Scientist: What is the target?

Colleague: It is uL5, a protein of the large subunit of the eukaryotic ribosome. The site is a face of beta strands bordered by loops and a short stretch of helix.

Scientist: The target sequence is MSAKAQNPMRELKIEKLVLNISVGESGDRLTRASKVLEQLSGQTPVHSKARYTVRTFGIRRNEKIAVHVTIRGPKSEEILERGLKVKEYQLRTKNFSETGNFGFGIQEHIDLGIKYDPSIGIYGMDFYVVMGRPGGRVSRRKRCRSTVGNSHKTSKEDTIAWFKQRYDADVLDK

The starting minibinder is DEDERMDEFNAATLAFKKYFKETDEEYTAFKVKAMSIVEDGDLDPEDMEEEFKKVEEEFLKFVR

Colleague: Its first two helices lie against that face. All structures and changes in binding here come from prediction, not measurement. Each round is compared with the parent sequence, the best design so far.

Scientist: What happens with glycine in place of Asn10 and arginine in place of Glu39?

Colleague: The pair is expected to hurt, and no reliable complex emerges. Asn10 hydrogen-bonds to target Asn20 and Ser48, while Glu39 forms a salt bridge with target Lys16. Glycine has no side chain to bond with and arginine reverses the charge, so either could be responsible.

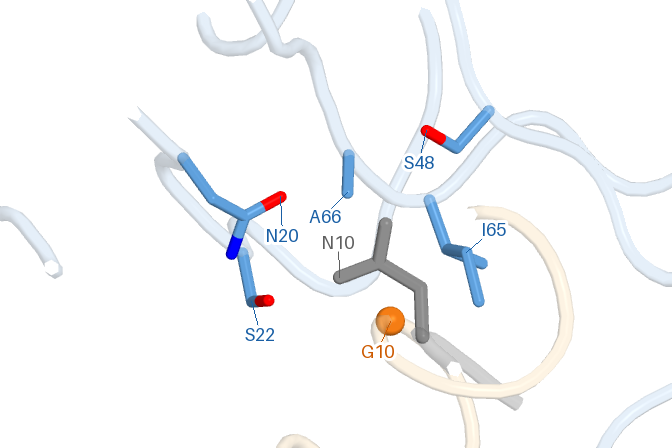
Glycine in place of Asn10 near target Asn20, Ser48 and Ala66, with the old side chain gray, the new residue orange and the target blue. In every panel, a dashed line is a polar contact in that particular model; the text follows the consensus of the predictions, so the two can differ.

Scientist: And lysine in place of Met6, with tyrosine in place of Ala29?

Colleague: These are expected to hurt, leaving the binder's placement uncertain. Met6 rests on target Val18, Asn20 and His68, and Ala29 on target Lys94. Burying a charge or crowding in a ring might explain it.

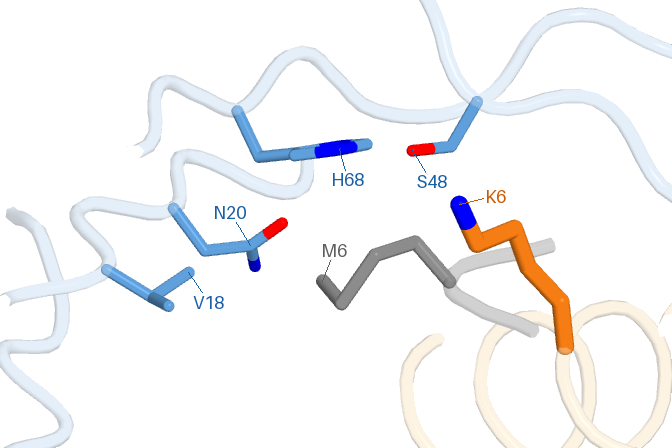
Lysine in place of Met6, beside target Val18, Asn20 and His68.

Scientist: What about isoleucine in place of Asp7 and aspartate in place of Glu25?

Colleague: Little change is expected, so the parent sequence stays. Isoleucine gives up a hydrogen bond to target Lys49's backbone and contact with target Arg51, but packs against target Ser48 and Lys49. Asp25 keeps the salt bridge to target Arg92.

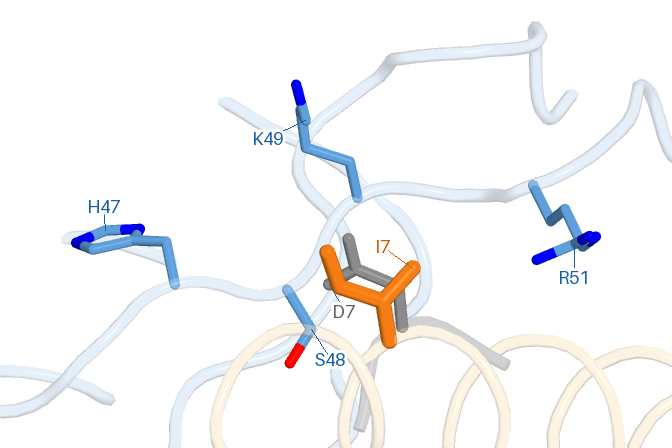
Isoleucine in place of Asp7, with target Ser48, Lys49 and Arg51.

Scientist: How does glutamine in place of Arg64 fare?

Colleague: It is expected to help, and joins the parent sequence. Neither residue has a lasting target contact. Elsewhere, binder Leu14, Ala15 and Lys17 gain packing on target Ile59, Phe57 and Ser22 respectively, but the link to the substitution is unclear.

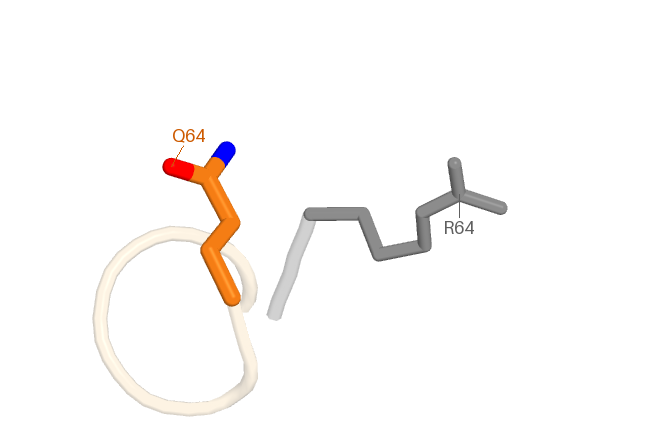
Glutamine in place of Arg64, with no target residue close enough to show.

Scientist: What does aspartate in place of Glu39 do?

Colleague: It is expected to hurt, with no dependable placement for the binder. The charge is unchanged, so glutamate's extra length probably matters for reaching target Lys16 while lying against target Val130.

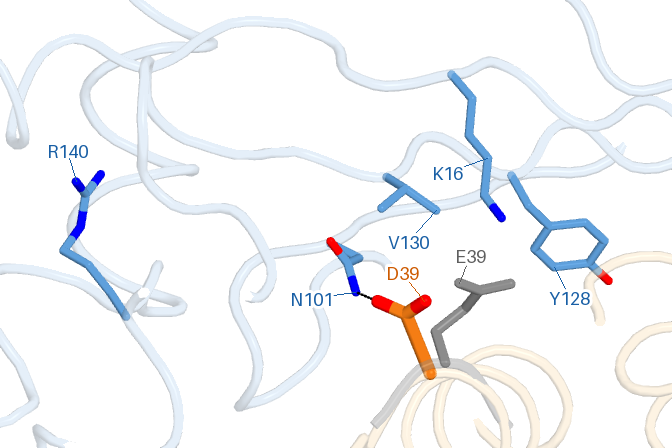
Aspartate in place of Glu39, near target Lys16, Tyr128 and Val130.

Scientist: Suppose we take leucine in place of Asn10 and phenylalanine in place of Glu25.

Colleague: Together they are expected to hurt. The binder shifts, and although both new side chains pack against the target, the hydrogen bonds to target Asn20 and Ser48 disappear, as does the salt bridge to target Arg92. Nonpolar contact seems a poor exchange for at least one of these polar interactions.

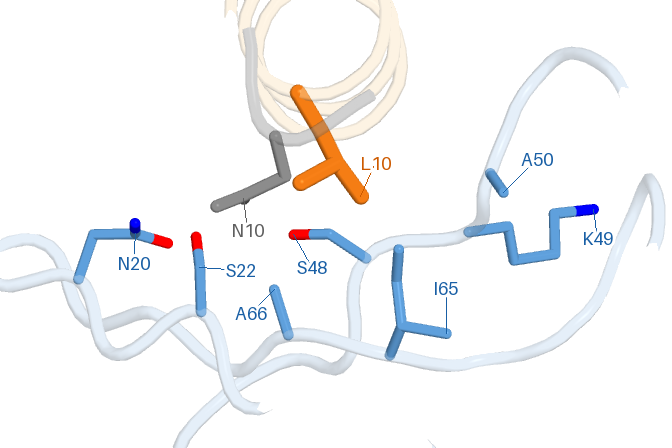
Leucine in place of Asn10, among target Asn20, Ser48, Ile65 and Ala66.

Scientist: And phenylalanine in place of Val32?

Colleague: That is expected to hurt badly, and no convincing complex forms. Valine nestles against target Asn95, Ser97 and Gly103, a space that is probably too tight for a ring.

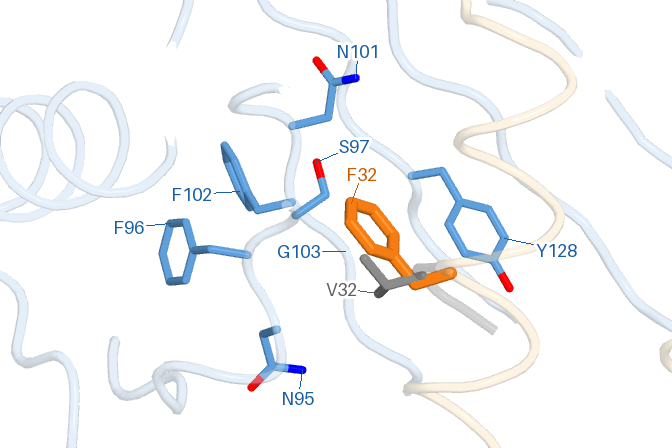
Phenylalanine in place of Val32, with target Asn95, Ser97 and Gly103.

Scientist: What of isoleucine in place of both Lys17 and Gly41?

Colleague: The combination is expected to hurt greatly, leaving no trustworthy binding arrangement. Lys17 hydrogen-bonds to target Ser22's backbone, which isoleucine's side chain cannot do. Gly41 only grazes target Arg140 and Arg141, but its loop may need glycine's flexibility. The effects cannot be separated.

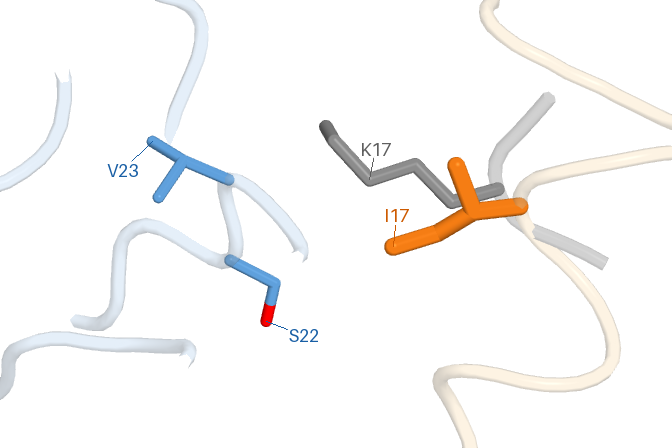
Isoleucine in place of Lys17, beside target Ser22 and Val23.

Scientist: How about glutamine in place of Asp3 and arginine in place of Glu8?

Colleague: This round is expected to help, and both are carried forward. Asp3's contacts with target Val46 and His68 give way to a hydrogen bond from Gln3 to target His47's backbone. Position 8 has no steady contact in either design, while binder Asp7 gains a salt bridge with target Arg51. Neither substitution can take sole credit.

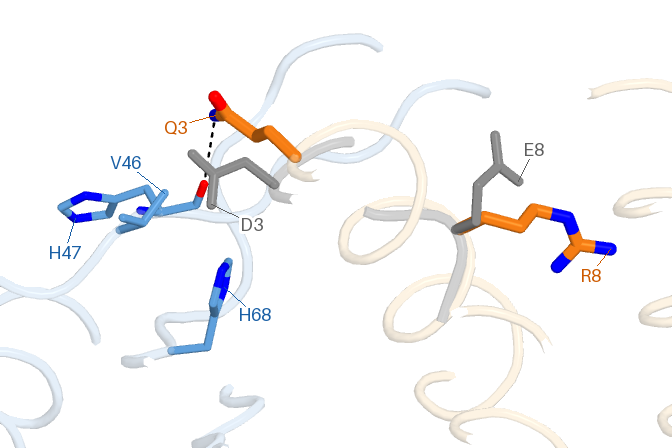
Glutamine in place of Asp3 and arginine in place of Glu8, with target Val46, His47 and His68.

Scientist: And arginine in place of Lys21?

Colleague: Binding is expected to stay about the same, so lysine remains. Both are positive, and both merely brush target Gln107.

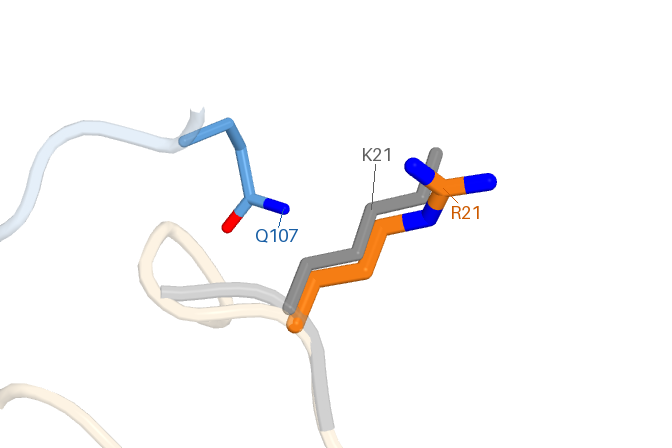
Arginine in place of Lys21, near target Gln107.

Scientist: What happens with phenylalanine in place of Glu22?

Colleague: It is expected to hurt severely. Glu22 lies against target Gln107 and Gly124, with a backbone hydrogen bond to Gln107. Phenylalanine holds no contact, the binder shifts, and binder Glu26 loses its salt bridge to target Lys94. This loop residue may help seat the helices, despite sitting near the like charge of target Asp126.

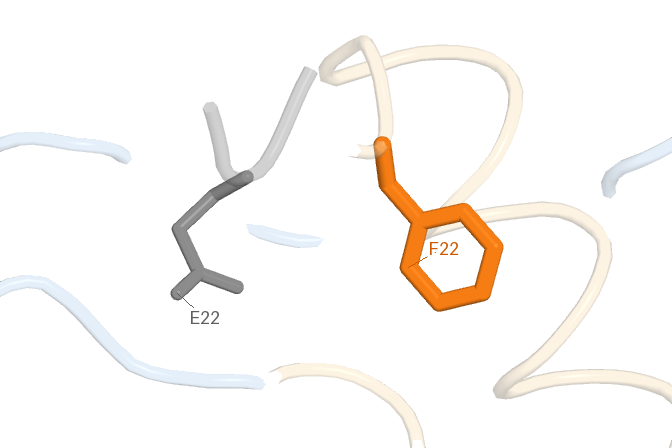
Phenylalanine in place of Glu22, with the old binder overlaid on the new pose and no target residue near enough to show.

Scientist: What about glutamate in place of Asn10?

Colleague: The expected effect is neutral, and asparagine stays. Glutamate hydrogen-bonds to target Asn20 and Ser22, where asparagine uses Asn20 and Ser48, and still packs on target Ser48 and Ala66. Alongside the glycine and leucine rounds, this suggests that hydrogen bonding matters here.

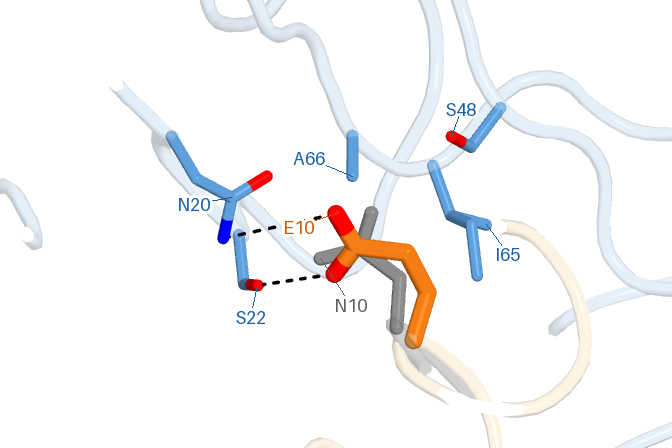
Glutamate in place of Asn10, with target Asn20, Ser22 and Ser48.

Scientist: And proline in place of Lys18?

Colleague: Proline is expected to hurt. It still touches target Phe57, but binder Glu4 and Asp7 lose their hold on target Arg51. Lacking a backbone amide hydrogen, proline may distort the first helix.

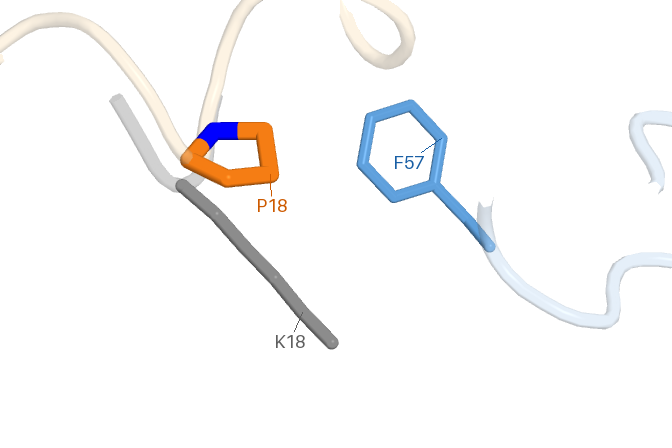
Proline in place of Lys18, against target Phe57.

Scientist: What does aspartate in place of Glu25 do alone?

Colleague: It is expected to make little difference and is not kept. Either acid packs against target Arg92 and forms the salt bridge, so length seems less critical than at binder position 39.

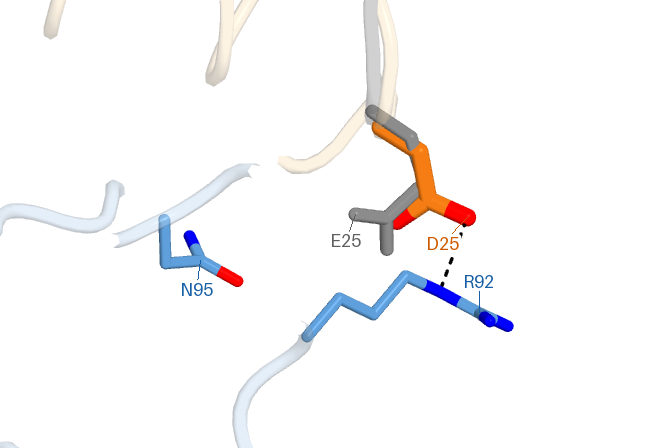
Aspartate in place of Glu25, near target Arg92 and Asn95.

Scientist: How do histidine in place of Glu22 and leucine in place of Asp47 fare?

Colleague: They are expected to hurt considerably. Position 22 again loses its target contacts and the binder shifts. Binder Asp7 loses its salt bridge to target Arg51, which now meets the like charge of binder Arg8. Position 47 has no steady contact either way. The resemblance to phenylalanine points toward histidine, without clearing leucine.

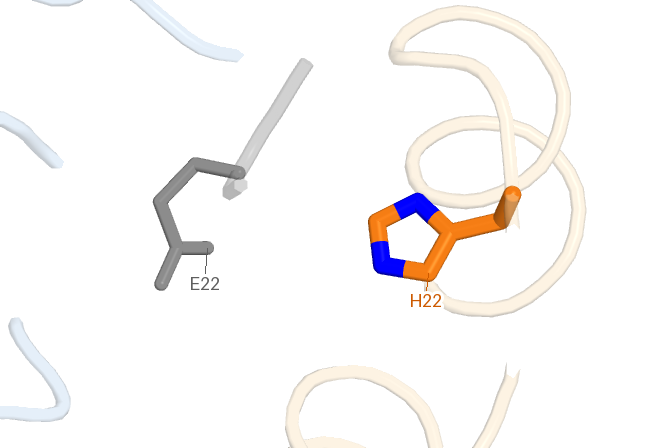
Histidine in place of Glu22, with the old binder overlaid on the new pose and no target residue within view.

Scientist: What about tyrosine in place of Glu2?

Colleague: Tyrosine is expected to help, and enters the parent sequence. Glutamate skims target Lys16, while the ring also brushes target Val18, His68 and Thr70. Binder Glu39 gains packing on target Tyr128, though binder Ser36 loses a hydrogen bond to target Ser97. Broader coverage may contribute, but such light contacts explain little.

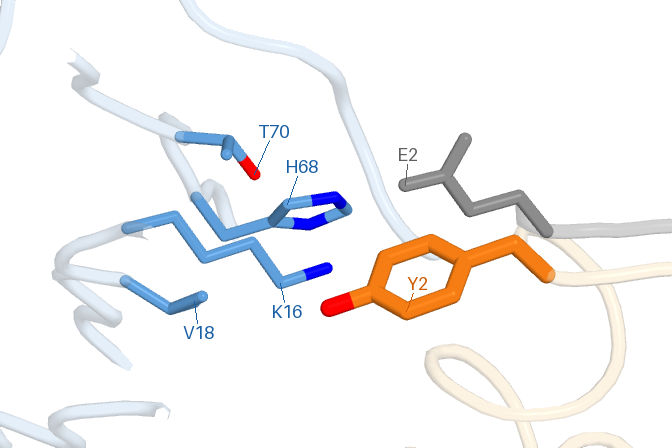
Tyrosine in place of Glu2, near target Lys16, Val18, His68 and Thr70.

Scientist: And glycine in place of Thr23, with isoleucine in place of Phe59?

Colleague: Both are kept, as the pair is expected to help. Thr23 packs on target Ile106, whereas glycine only skirts target Gln107, and position 59 makes no lasting target contact. Binder Leu14 and Lys17 gain packing on target Phe57, and binder Ser36 a backbone hydrogen bond with target Tyr128. A freer loop or repacked core might let the helices settle.

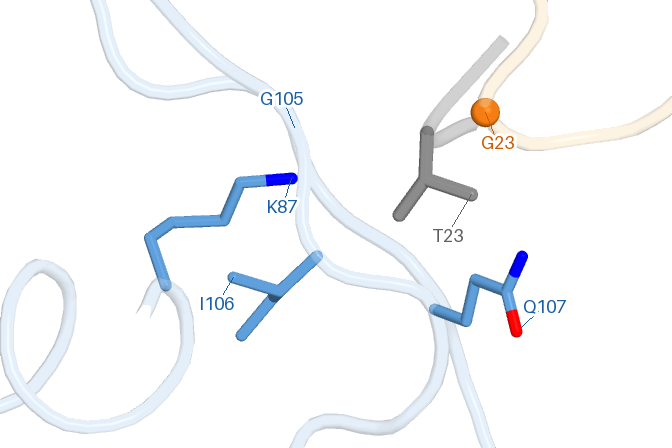
Glycine in place of Thr23, near target Ile106 and Gln107.

Scientist: What happens with tryptophan in place of Val32 and methionine in place of Ser36?

Colleague: These are expected to hurt substantially. Tryptophan spreads onto target Asn101, Phe102 and Tyr128 but leaves target Gly103. Methionine packs on target Ser97, and the backbone hydrogen bond with target Tyr128 goes. As with phenylalanine, bulk at position 32 probably disturbs the fit, though methionine may contribute.

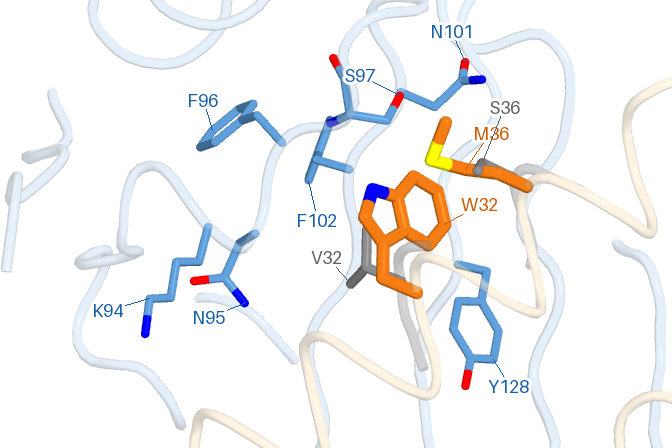
Tryptophan in place of Val32 and methionine in place of Ser36, with target Asn95, Ser97, Phe102 and Tyr128.

Scientist: Which design comes out best overall?

Colleague: The one carrying Tyr2, Gln3, Arg8, Gly23, Ile59 and Gln64. It has a confidently modelled interface and is predicted to bind far better than the start.

Its sequence is DYQERMDRFNAATLAFKKYFKEGDEEYTAFKVKAMSIVEDGDLDPEDMEEEFKKVEEEILKFVQ

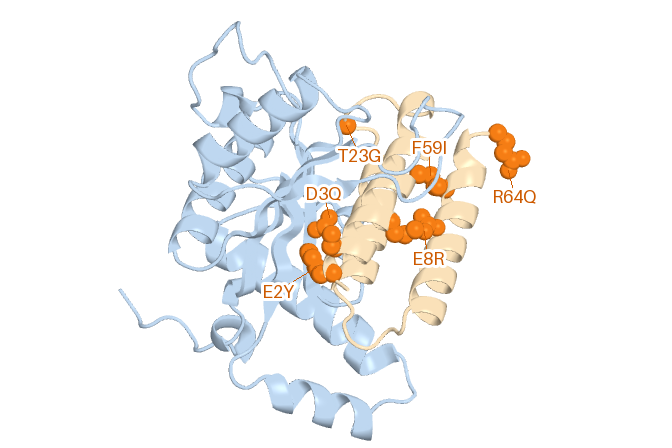
The final complex, with the target pale blue, the binder pale orange and side chains that differ from the start as orange spheres.

Scientist: So what does this target want from a binder?

Colleague: On the first helix, the predictions favor a hydrogen-bonding side chain at position 10 facing target Asn20, Ser22 and Ser48. They retain nonpolar Met6 against target His68, Leu14 against target Phe57, Ile59 and Ile65, and Lys17 bonded to target Ser22's backbone, though none of these is varied alone. Tyrosine suits position 2, and glutamate suits loop position 22, beside target Gln107.

On the second helix, they favor compact valine at 32, either acid at 25 for target Arg92, and full-length glutamate at 39 for target Lys16. Binder Glu26 and Lys31 add salt bridges to target Lys94 and Asp126, and Met35 and Ser36 meet target Tyr128.

The predictions argue against rings at binder positions 22 and 32, proline at 18, and shortening the acid at 39. Several predicted gains involve residues with little target contact, so positions off the interface deserve attention too.